Target, the D-alanyl-D-alanine carboxypeptidase VanY (possibly one domain of it): MDRAPEGKWIEKNAWKYGFILRYPSDKTDVTGIQYEPWHIRYVGLPHSTIMQKMNLALEEYLNYLKEEESISASIEGKKYTMSYYRFFQNKTMDVEIPLNEFREISVNNMDGVIMTTSS

Starting nanobody, numbered sequentially along the chain: QVQLVESGGGPVEAGGSLRLSCAASGRTRRSAEVAWFRQAPGKEREFLSVLYSAGRPASIADSVKGRFTMSRDPAKITVYLQMNGLKPEDTAVYYCAARRIVVLDGPDDEDQYDDWGQGTQVTVSS

This is the structural model for those sequences.
Amino acid sequence: MDRAPEGKWIEKNAWKYGFILRYPSDKTDVTGIQYEPWHIRYVGLPHSTIMQKMNLALEEYLNYLKEEESISASIEGKKYTMSYYRFFQNKTMDVEIPLNEFREISVNNMDGVIMTTSS
Amino acid sequence: QVQLVESGGGPVEAGGSLRLSCAASGRTRRSAEVAWFRQAPGKEREFLSVLYSAGRPASIADSVKGRFTMSRDPAKITVYLQMNGLKPEDTAVYYCAARRIVVLDGPDDEDQYDDWGQGTQVTVSS
């Protein structure tokens, strides 16, 4: 039995609006959760675009950012830089922020924060 | 900090084949994208192909589609350009180049590549 057209549209299009399919059918080993085509999660742009095009579950994306500490991606000519900052308790850190770039800070459920800048 | 070394060039007869290699050393990020370019005498550098980090098949320029293919050794950070059906107009210096930015959409432009190899000469005799 074919899946409903609405579920296929969500899989192909939700990432354009900052959403991901939270538990994809090919990521059970990573998420520990079986395929749930109705379960979408807002992560924002550009994260949803990156995850879709690189075929990453949320867990994989967060670990990728943590391991790389900083990645840059070009999406339709616009450059995004995502930087992962780890925190230890009882410490402060200085973060350099470019004056000419848009900034967004996201808190994750790991040991740090993600700063996203665009130009 | 990233050093790229091309090898495998040389003279070849028209209709022949060569396989070029691009080996990376130094601090190469896992997500780096590697491309091949060429420059014939008196001409501007021409994009040939790129291997994307994930989820996309290699892109090949129309001028060489069907004759050139690009591949990678996953156990080593080495990329290859297999060139078949070589023609005299393929005579050029062939360069590999790397970029740290992941290009998910949009055109491939040589301005995106920060690290370049020294080039390897391919000479196709008639």

The site combines a helical surface of the target, including I50, K53, M54, Y64, E67 and E68, with loop residues N55, L56 and E76 and a strand running from S72 to I75. The binder's CDR3 lies along that strand, with V102 and L104 hydrogen bonding to it backbone to backbone. In CDR1, R29 and R30 form salt bridges with target E68 and E67. All structures and outcomes here are model predictions, not experimental results. Replacements are always in the binder, and each trial is compared with the baseline, the best design up to that point.

Trial 1, R29Q+I101H+D105H, is predicted to bind far worse than the starting design. It removes the charges that pair binder R29 with target E68 and binder D105 with target K53, and puts a polar ring where I101 rests on the target strand and K79. The variant has no reliable pose, so its new contacts are unknown.

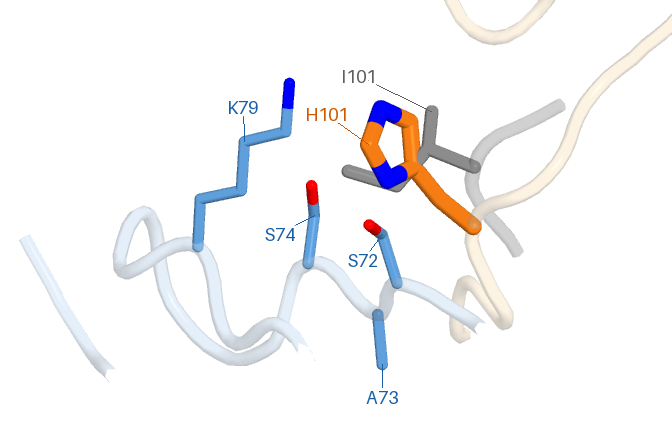
I101H beside target S72, A73, S74 and K79, with the old side chain gray, the new one orange and target residues blue. The close-ups each come from a single predicted structure, whose polar contacts are dashed; a bond that most other predictions lack is treated as absent in the text.

Trial 2, R30G+A54Y+I101T+V102L, is predicted to improve binding and becomes the baseline. In CDR2, binder A54 only grazes the target, whereas Y54 lies against target M54 and L56. L102 keeps the backbone bonds to target S72 and S74 and extends to M54 and A73, while the smaller T101 stays on the strand but leaves K79. Binder R56 also settles against target K53. The salt bridges of binder R30 and D105 disappear, as does the contact of S31 with target Y64. Added nonpolar burial plausibly outweighs these losses, though no single replacement can be credited.

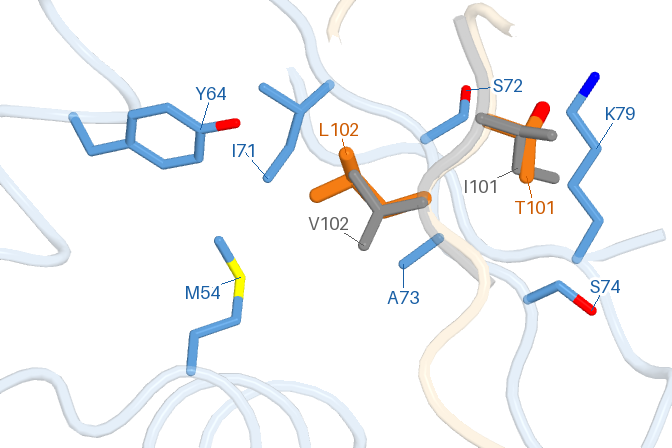
V102L and I101T with target M54, Y64, I71, the S72 to S74 stretch and K79.

With R29E+G55A+L104W+D105S in trial 3, predicted affinity is far lower, and no dependable complex emerges. Binder L104 sits among target I50, K53, A73 and I75, a space that tryptophan may overfill. E29 would also bring a negative charge toward target E68 and E69.

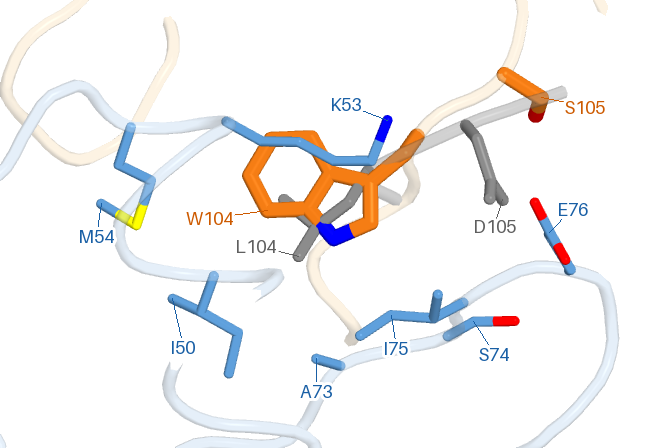
L104W and D105S with target I50, K53, M54 and A73 to E76.

Trial 4, R29I+S53M+V103D, is predicted to impair binding severely, leaving the nanobody's position unresolved. Binder S53 in CDR2 hydrogen bonds to target Y64, and methionine trades that small hydroxyl for a long nonpolar chain. V103 has little target contact to lose, but aspartate favors strand geometry less than valine and could unsettle CDR3.

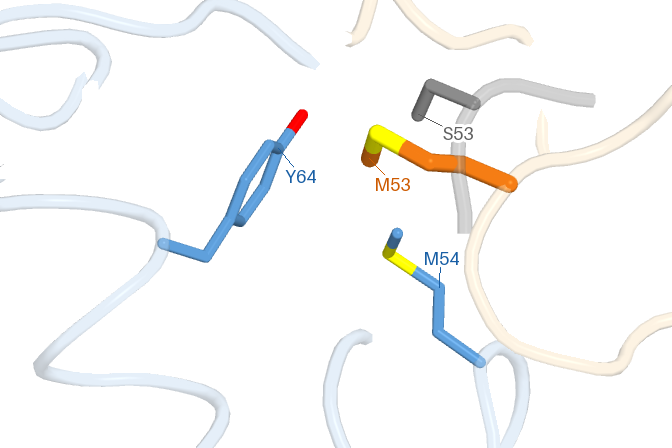
S53M near target M54 and Y64.

S53R+L102E+L104K, trial 5, is predicted to bind much worse and cannot be placed with any certainty. Both CDR3 leucines cover largely nonpolar target surface, where burying a charge would cost water contacts. K104 would also approach the like charge of target K53, and the serine that bonds to target Y64 is gone.

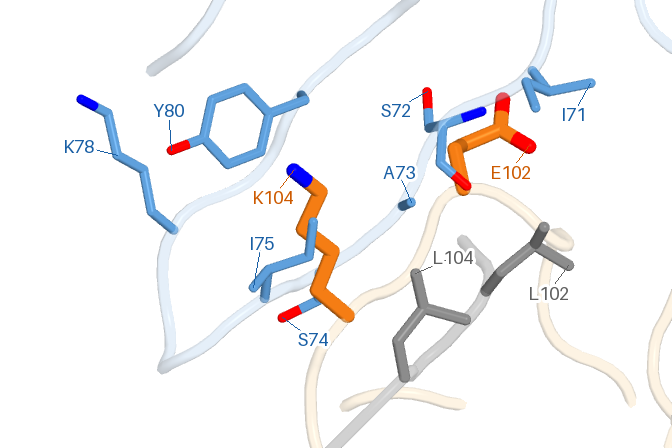
L104K and L102E, laid onto the baseline pose, with target I71 to I75, K78 and Y80.

For trial 6, G55L+T101Q+L102N, predicted affinity drops sharply. No trustworthy pose is available, but asparagine is a shorter, polar substitute for the leucine covering target M54 and A73. The other replacements enlarge binder position 101 on the strand and position 55 beside target M54 and N55, and either could contribute.

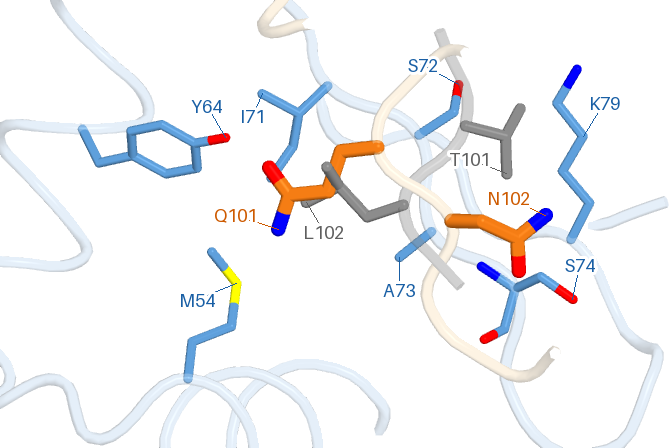
T101Q and L102N, laid onto the baseline pose, with target M54, Y64, I71 to S74 and K79.

Trial 7 combines S53P+T101A+L104Y and is predicted to bind far worse, with the binding mode left uncertain. Proline removes the hydroxyl that meets target Y64 and constrains the CDR2 backbone. Alanine offers the target strand less surface than threonine, and tyrosine may be too long for the space between target I50 and I75.

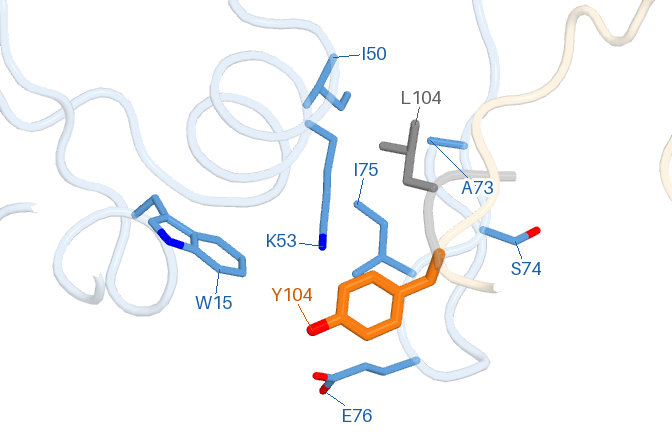
L104Y with target W15, I50, K53 and A73 to E76.

In trial 8, S53E+T101H+D105R is predicted to impair binding heavily and yields no convincing arrangement. Binder D105 lies against target I75 and E76 and bonds to the E76 backbone. Arginine might seem a better partner for that glutamate, but target K53 is also near. The accompanying changes at binder positions 53 and 101 keep this from being a clean test of charge.

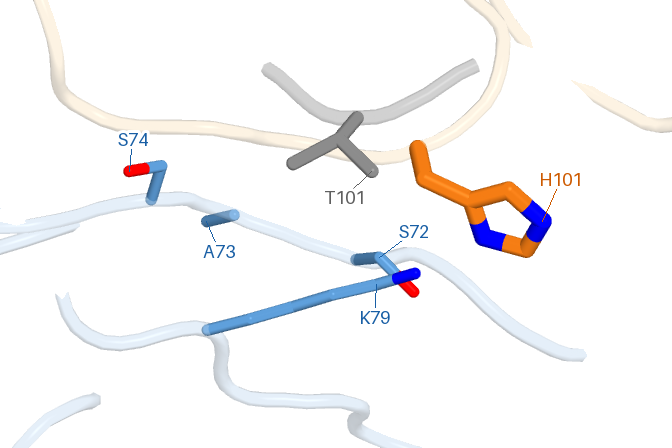
T101H, laid onto the baseline pose, with target S72, A73, S74 and K79.

Trial 9, R29Y+G55T+L104V, is predicted to bind worse. Binder V104 keeps the backbone bond to target S74 and still meets I50, K53 and I75, but loses A73, suggesting that the shorter chain fills the space less fully. Y29 makes no lasting contact and T55 merely brushes target M54. Binder T101 gains target K79, while R56 leaves target K53.

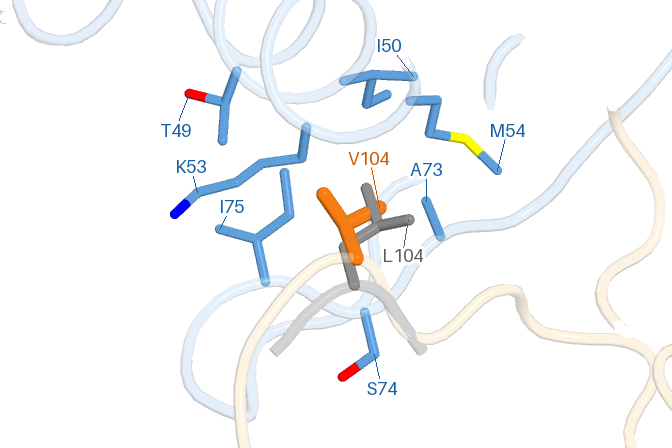
L104V with target T49, I50, K53, M54 and A73 to I75.

R29K+G55N+R56G in trial 10 leaves predicted affinity about the same, and the baseline stands. Where binder R29 only skims the target's acidic patch, K29 forms a salt bridge with E69, lies on E68 and bonds to the E67 backbone. Binder L104 adds target T49. However, G56 gives up the arginine's contact with target K53, and binder N55 finds no stable partner. The gains and losses may cancel.

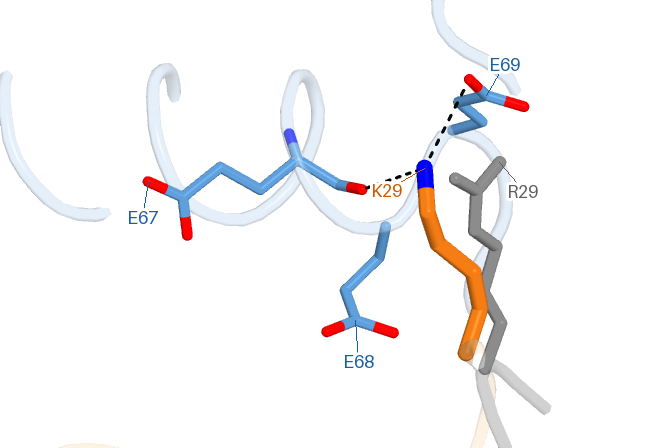
R29K beside target E67, E68 and E69.

Trial 11, T101F+L104F+D105K, has lower predicted affinity. The rings do find surface: F101 adds target K79, and F104 exchanges target A73 for M54. Yet position 104 loses its backbone bond to target S74, K105 loses the aspartate's hold on I75 and E76, and binder L102 and R56 come away from target M54 and K53, respectively. The extra bulk may pry CDR3 away from its strand pairing.

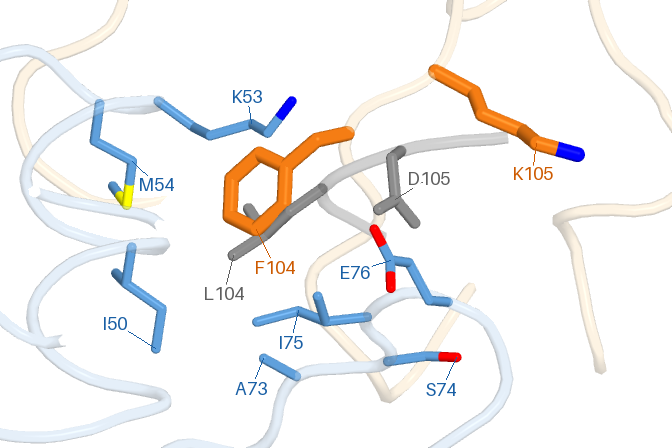
L104F and D105K with target I50, K53, M54 and A73 to E76.

With A32L+S53D+L102F+D105F, trial 12 is predicted to bind much worse, and the model settles on no credible pose. Binder A32 has no regular target contact, so a leucine there might act on the nanobody's own loop structure. F102 may crowd the strand pairing, F105 has no side-chain group to bond to the target E76 backbone, and D53 puts a charge beside target Y64.

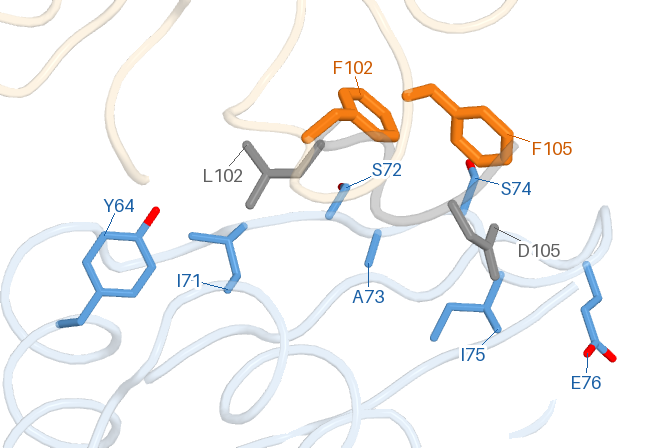
L102F and D105F with target Y64 and I71 to E76.

Predicted affinity for trial 13, R29K+Y54R+G55R+L104T, is far lower. With the pose undetermined, the old contacts are the only guide. Arginine replaces the binder ring lying on target M54 and L56, and the new arginines join binder R56 in a positive cluster near target K53. Threonine also makes binder position 104 smaller and more polar.

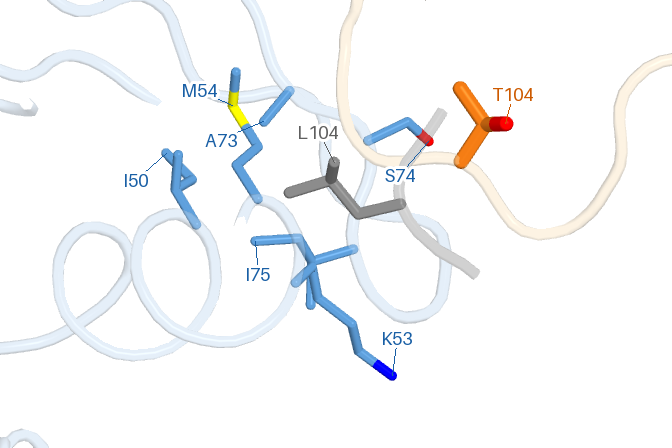
L104T with target I50, K53, M54 and A73 to I75.

Trial 14, R56W+L102T+L104T+D105H, is predicted to impair binding greatly and gives no interpretable interface. Threonine suits a strand backbone, but it cannot match the leucines' nonpolar reach toward target I50, M54 and I75. Binder R56 and D105 change too, so this explanation remains an inference.

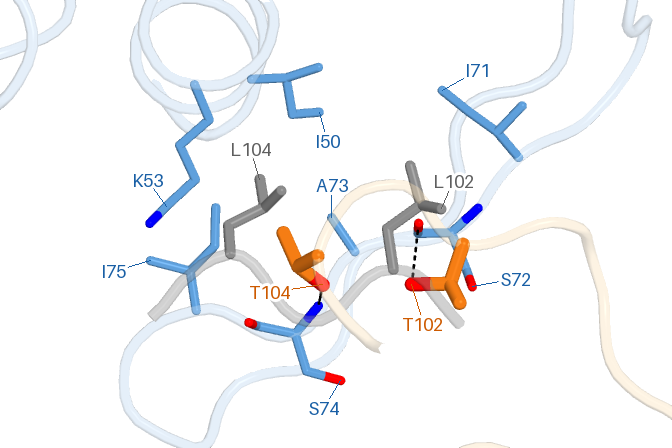
L104T and L102T with target I50, K53 and I71 to I75.

For trial 15, S31L+Y52F+L104I, predicted affinity is higher, and all three replacements enter the baseline. Binder Y52 has no persistent target contact, but F52 nestles against target M54, L56 and Y64, perhaps because it has no hydroxyl to bury. I104 exchanges target A73 for M54 and adds a backbone bond to E76 alongside the one to S74, consistent with isoleucine's preference for strands. Binder D105 lets go of target I75 and the E76 backbone and regains its salt bridge with target K53, which binder R56 leaves. L31 stays clear of the target, although neighboring R29 and G30 gain hydrogen bonds to target E67 and E68.

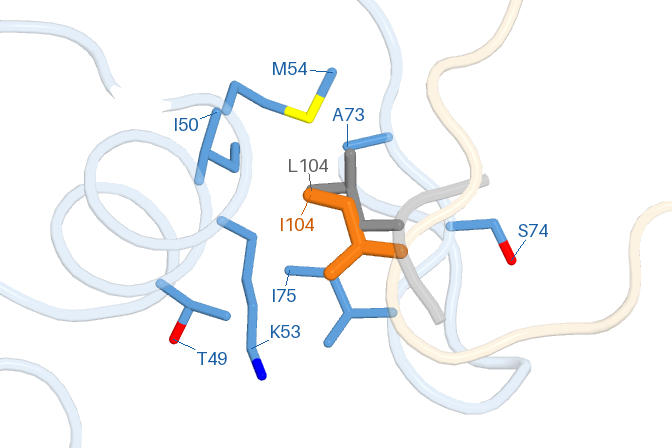
L104I with target T49, I50, K53, M54 and A73 to I75.

Trial 16, F52I+T101Y+I104L, is predicted to bind worse than this baseline. Binder I52 retains target M54 but loses L56 and Y64, suggesting that the broad ring is needed to span the patch. L104 gives up target M54 and the backbone bond to E76, and Y101 trades target A73 for K79. Binder D105 swings from target K53 back toward I75 and E76, and R56 loses its contact with target M54.

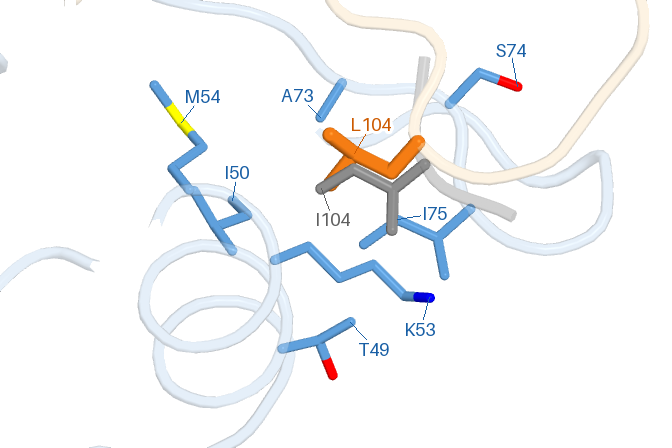
I104L with target T49, I50, K53, M54 and A73 to I75.

G55N+P57L+D111E, trial 17, is predicted to improve binding and is carried forward. Neither binder G55 nor P57 engages the target consistently, but binder N55 bonds to the backbone of target M54 and N55, and L57 rests on target M54. Binder Y54 gains hydrogen bonds to target N63 and the E60 backbone. Binder G30 and R56 lose their contacts with target E68 and M54, and E111 stays outside the interface. Since G55N makes no such bonds in trial 10, its role seems to depend on the surrounding loop, possibly including removal of the proline.

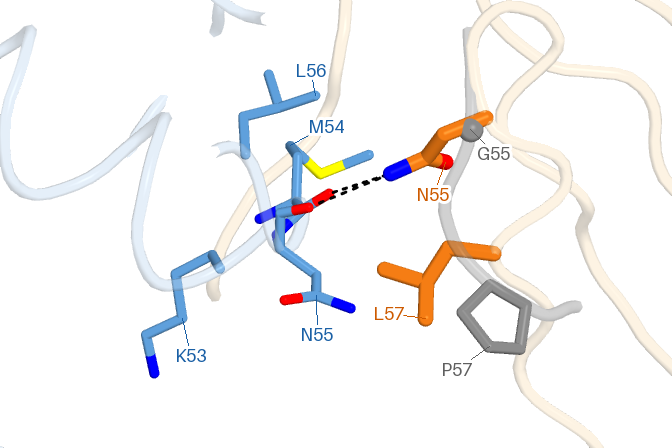
G55N and P57L with target K53, M54, N55 and L56.

Trial 18, A58P+V103I+I104L, is predicted to bind far worse. L104 again loses target M54 and the E76 backbone bond, while D105 shifts onto target E76. I103 hardly meets target S74, just like the valine, and P58 stays off the target. The unchanged binder F52 nonetheless loses target M54, L56 and Y64. Proline may reshape CDR2, but the contacts do not establish the cause.

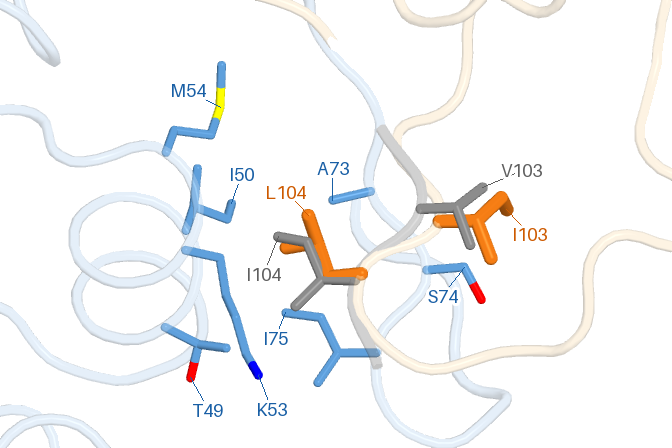
I104L and V103I with target T49, I50, K53, M54 and A73 to I75.

The best design overall comes from trial 17 and carries R30G+S31L+Y52F+A54Y+G55N+P57L+I101T+V102L+L104I+D111E. It is predicted to bind far better than the start, although its modelled interface is only moderately certain.

Final nanobody: QVQLVESGGGPVEAGGSLRLSCAASGRTRGLAEVAWFRQAPGKEREFLSVLFSYNRLASIADSVKGRFTMSRDPAKITVYLQMNGLKPEDTAVYYCAARRTLVIDGPDDEEQYDDWGQGTQVTVSS

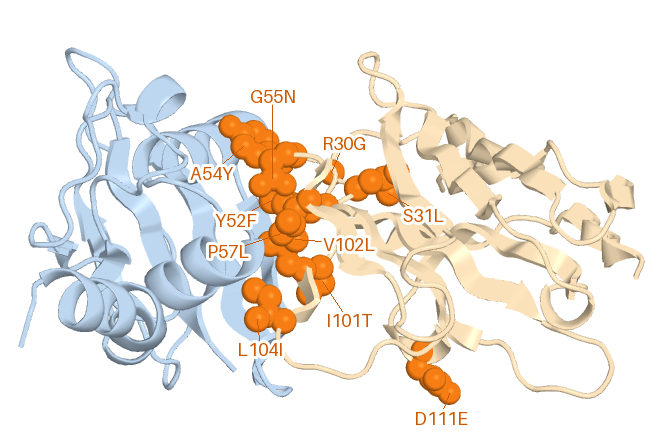
The final complex, with the target pale blue, the binder pale orange and side chains that differ from the start as orange spheres.

The predictions favor a binder that pairs its CDR3 backbone with target S72, S74 and E76 and surrounds target M54 with nonpolar side chains. In CDR3, that means a compact threonine at 101, leucine at 102 and isoleucine at 104, with D105 able to pair with target K53. In CDR2, they favor phenylalanine at 52 across target M54, L56 and Y64, and tyrosine at 54 for both ring contact and hydrogen bonding. Asparagine at 55 reaches the target backbone, and leucine at 57 adds cover over target M54. The CDR1 salt bridges appear dispensable, with R29 ending up bonded to the target E67 backbone.

The predictions argue against charged, polar or aromatic side chains at binder positions 102 and 104, and against a proline at 58. Every variant that replaces binder S53 or D105 also has lower predicted affinity, so both are best kept. Because all replacements come in combinations, these preferences are inferred from patterns and are not isolated effects.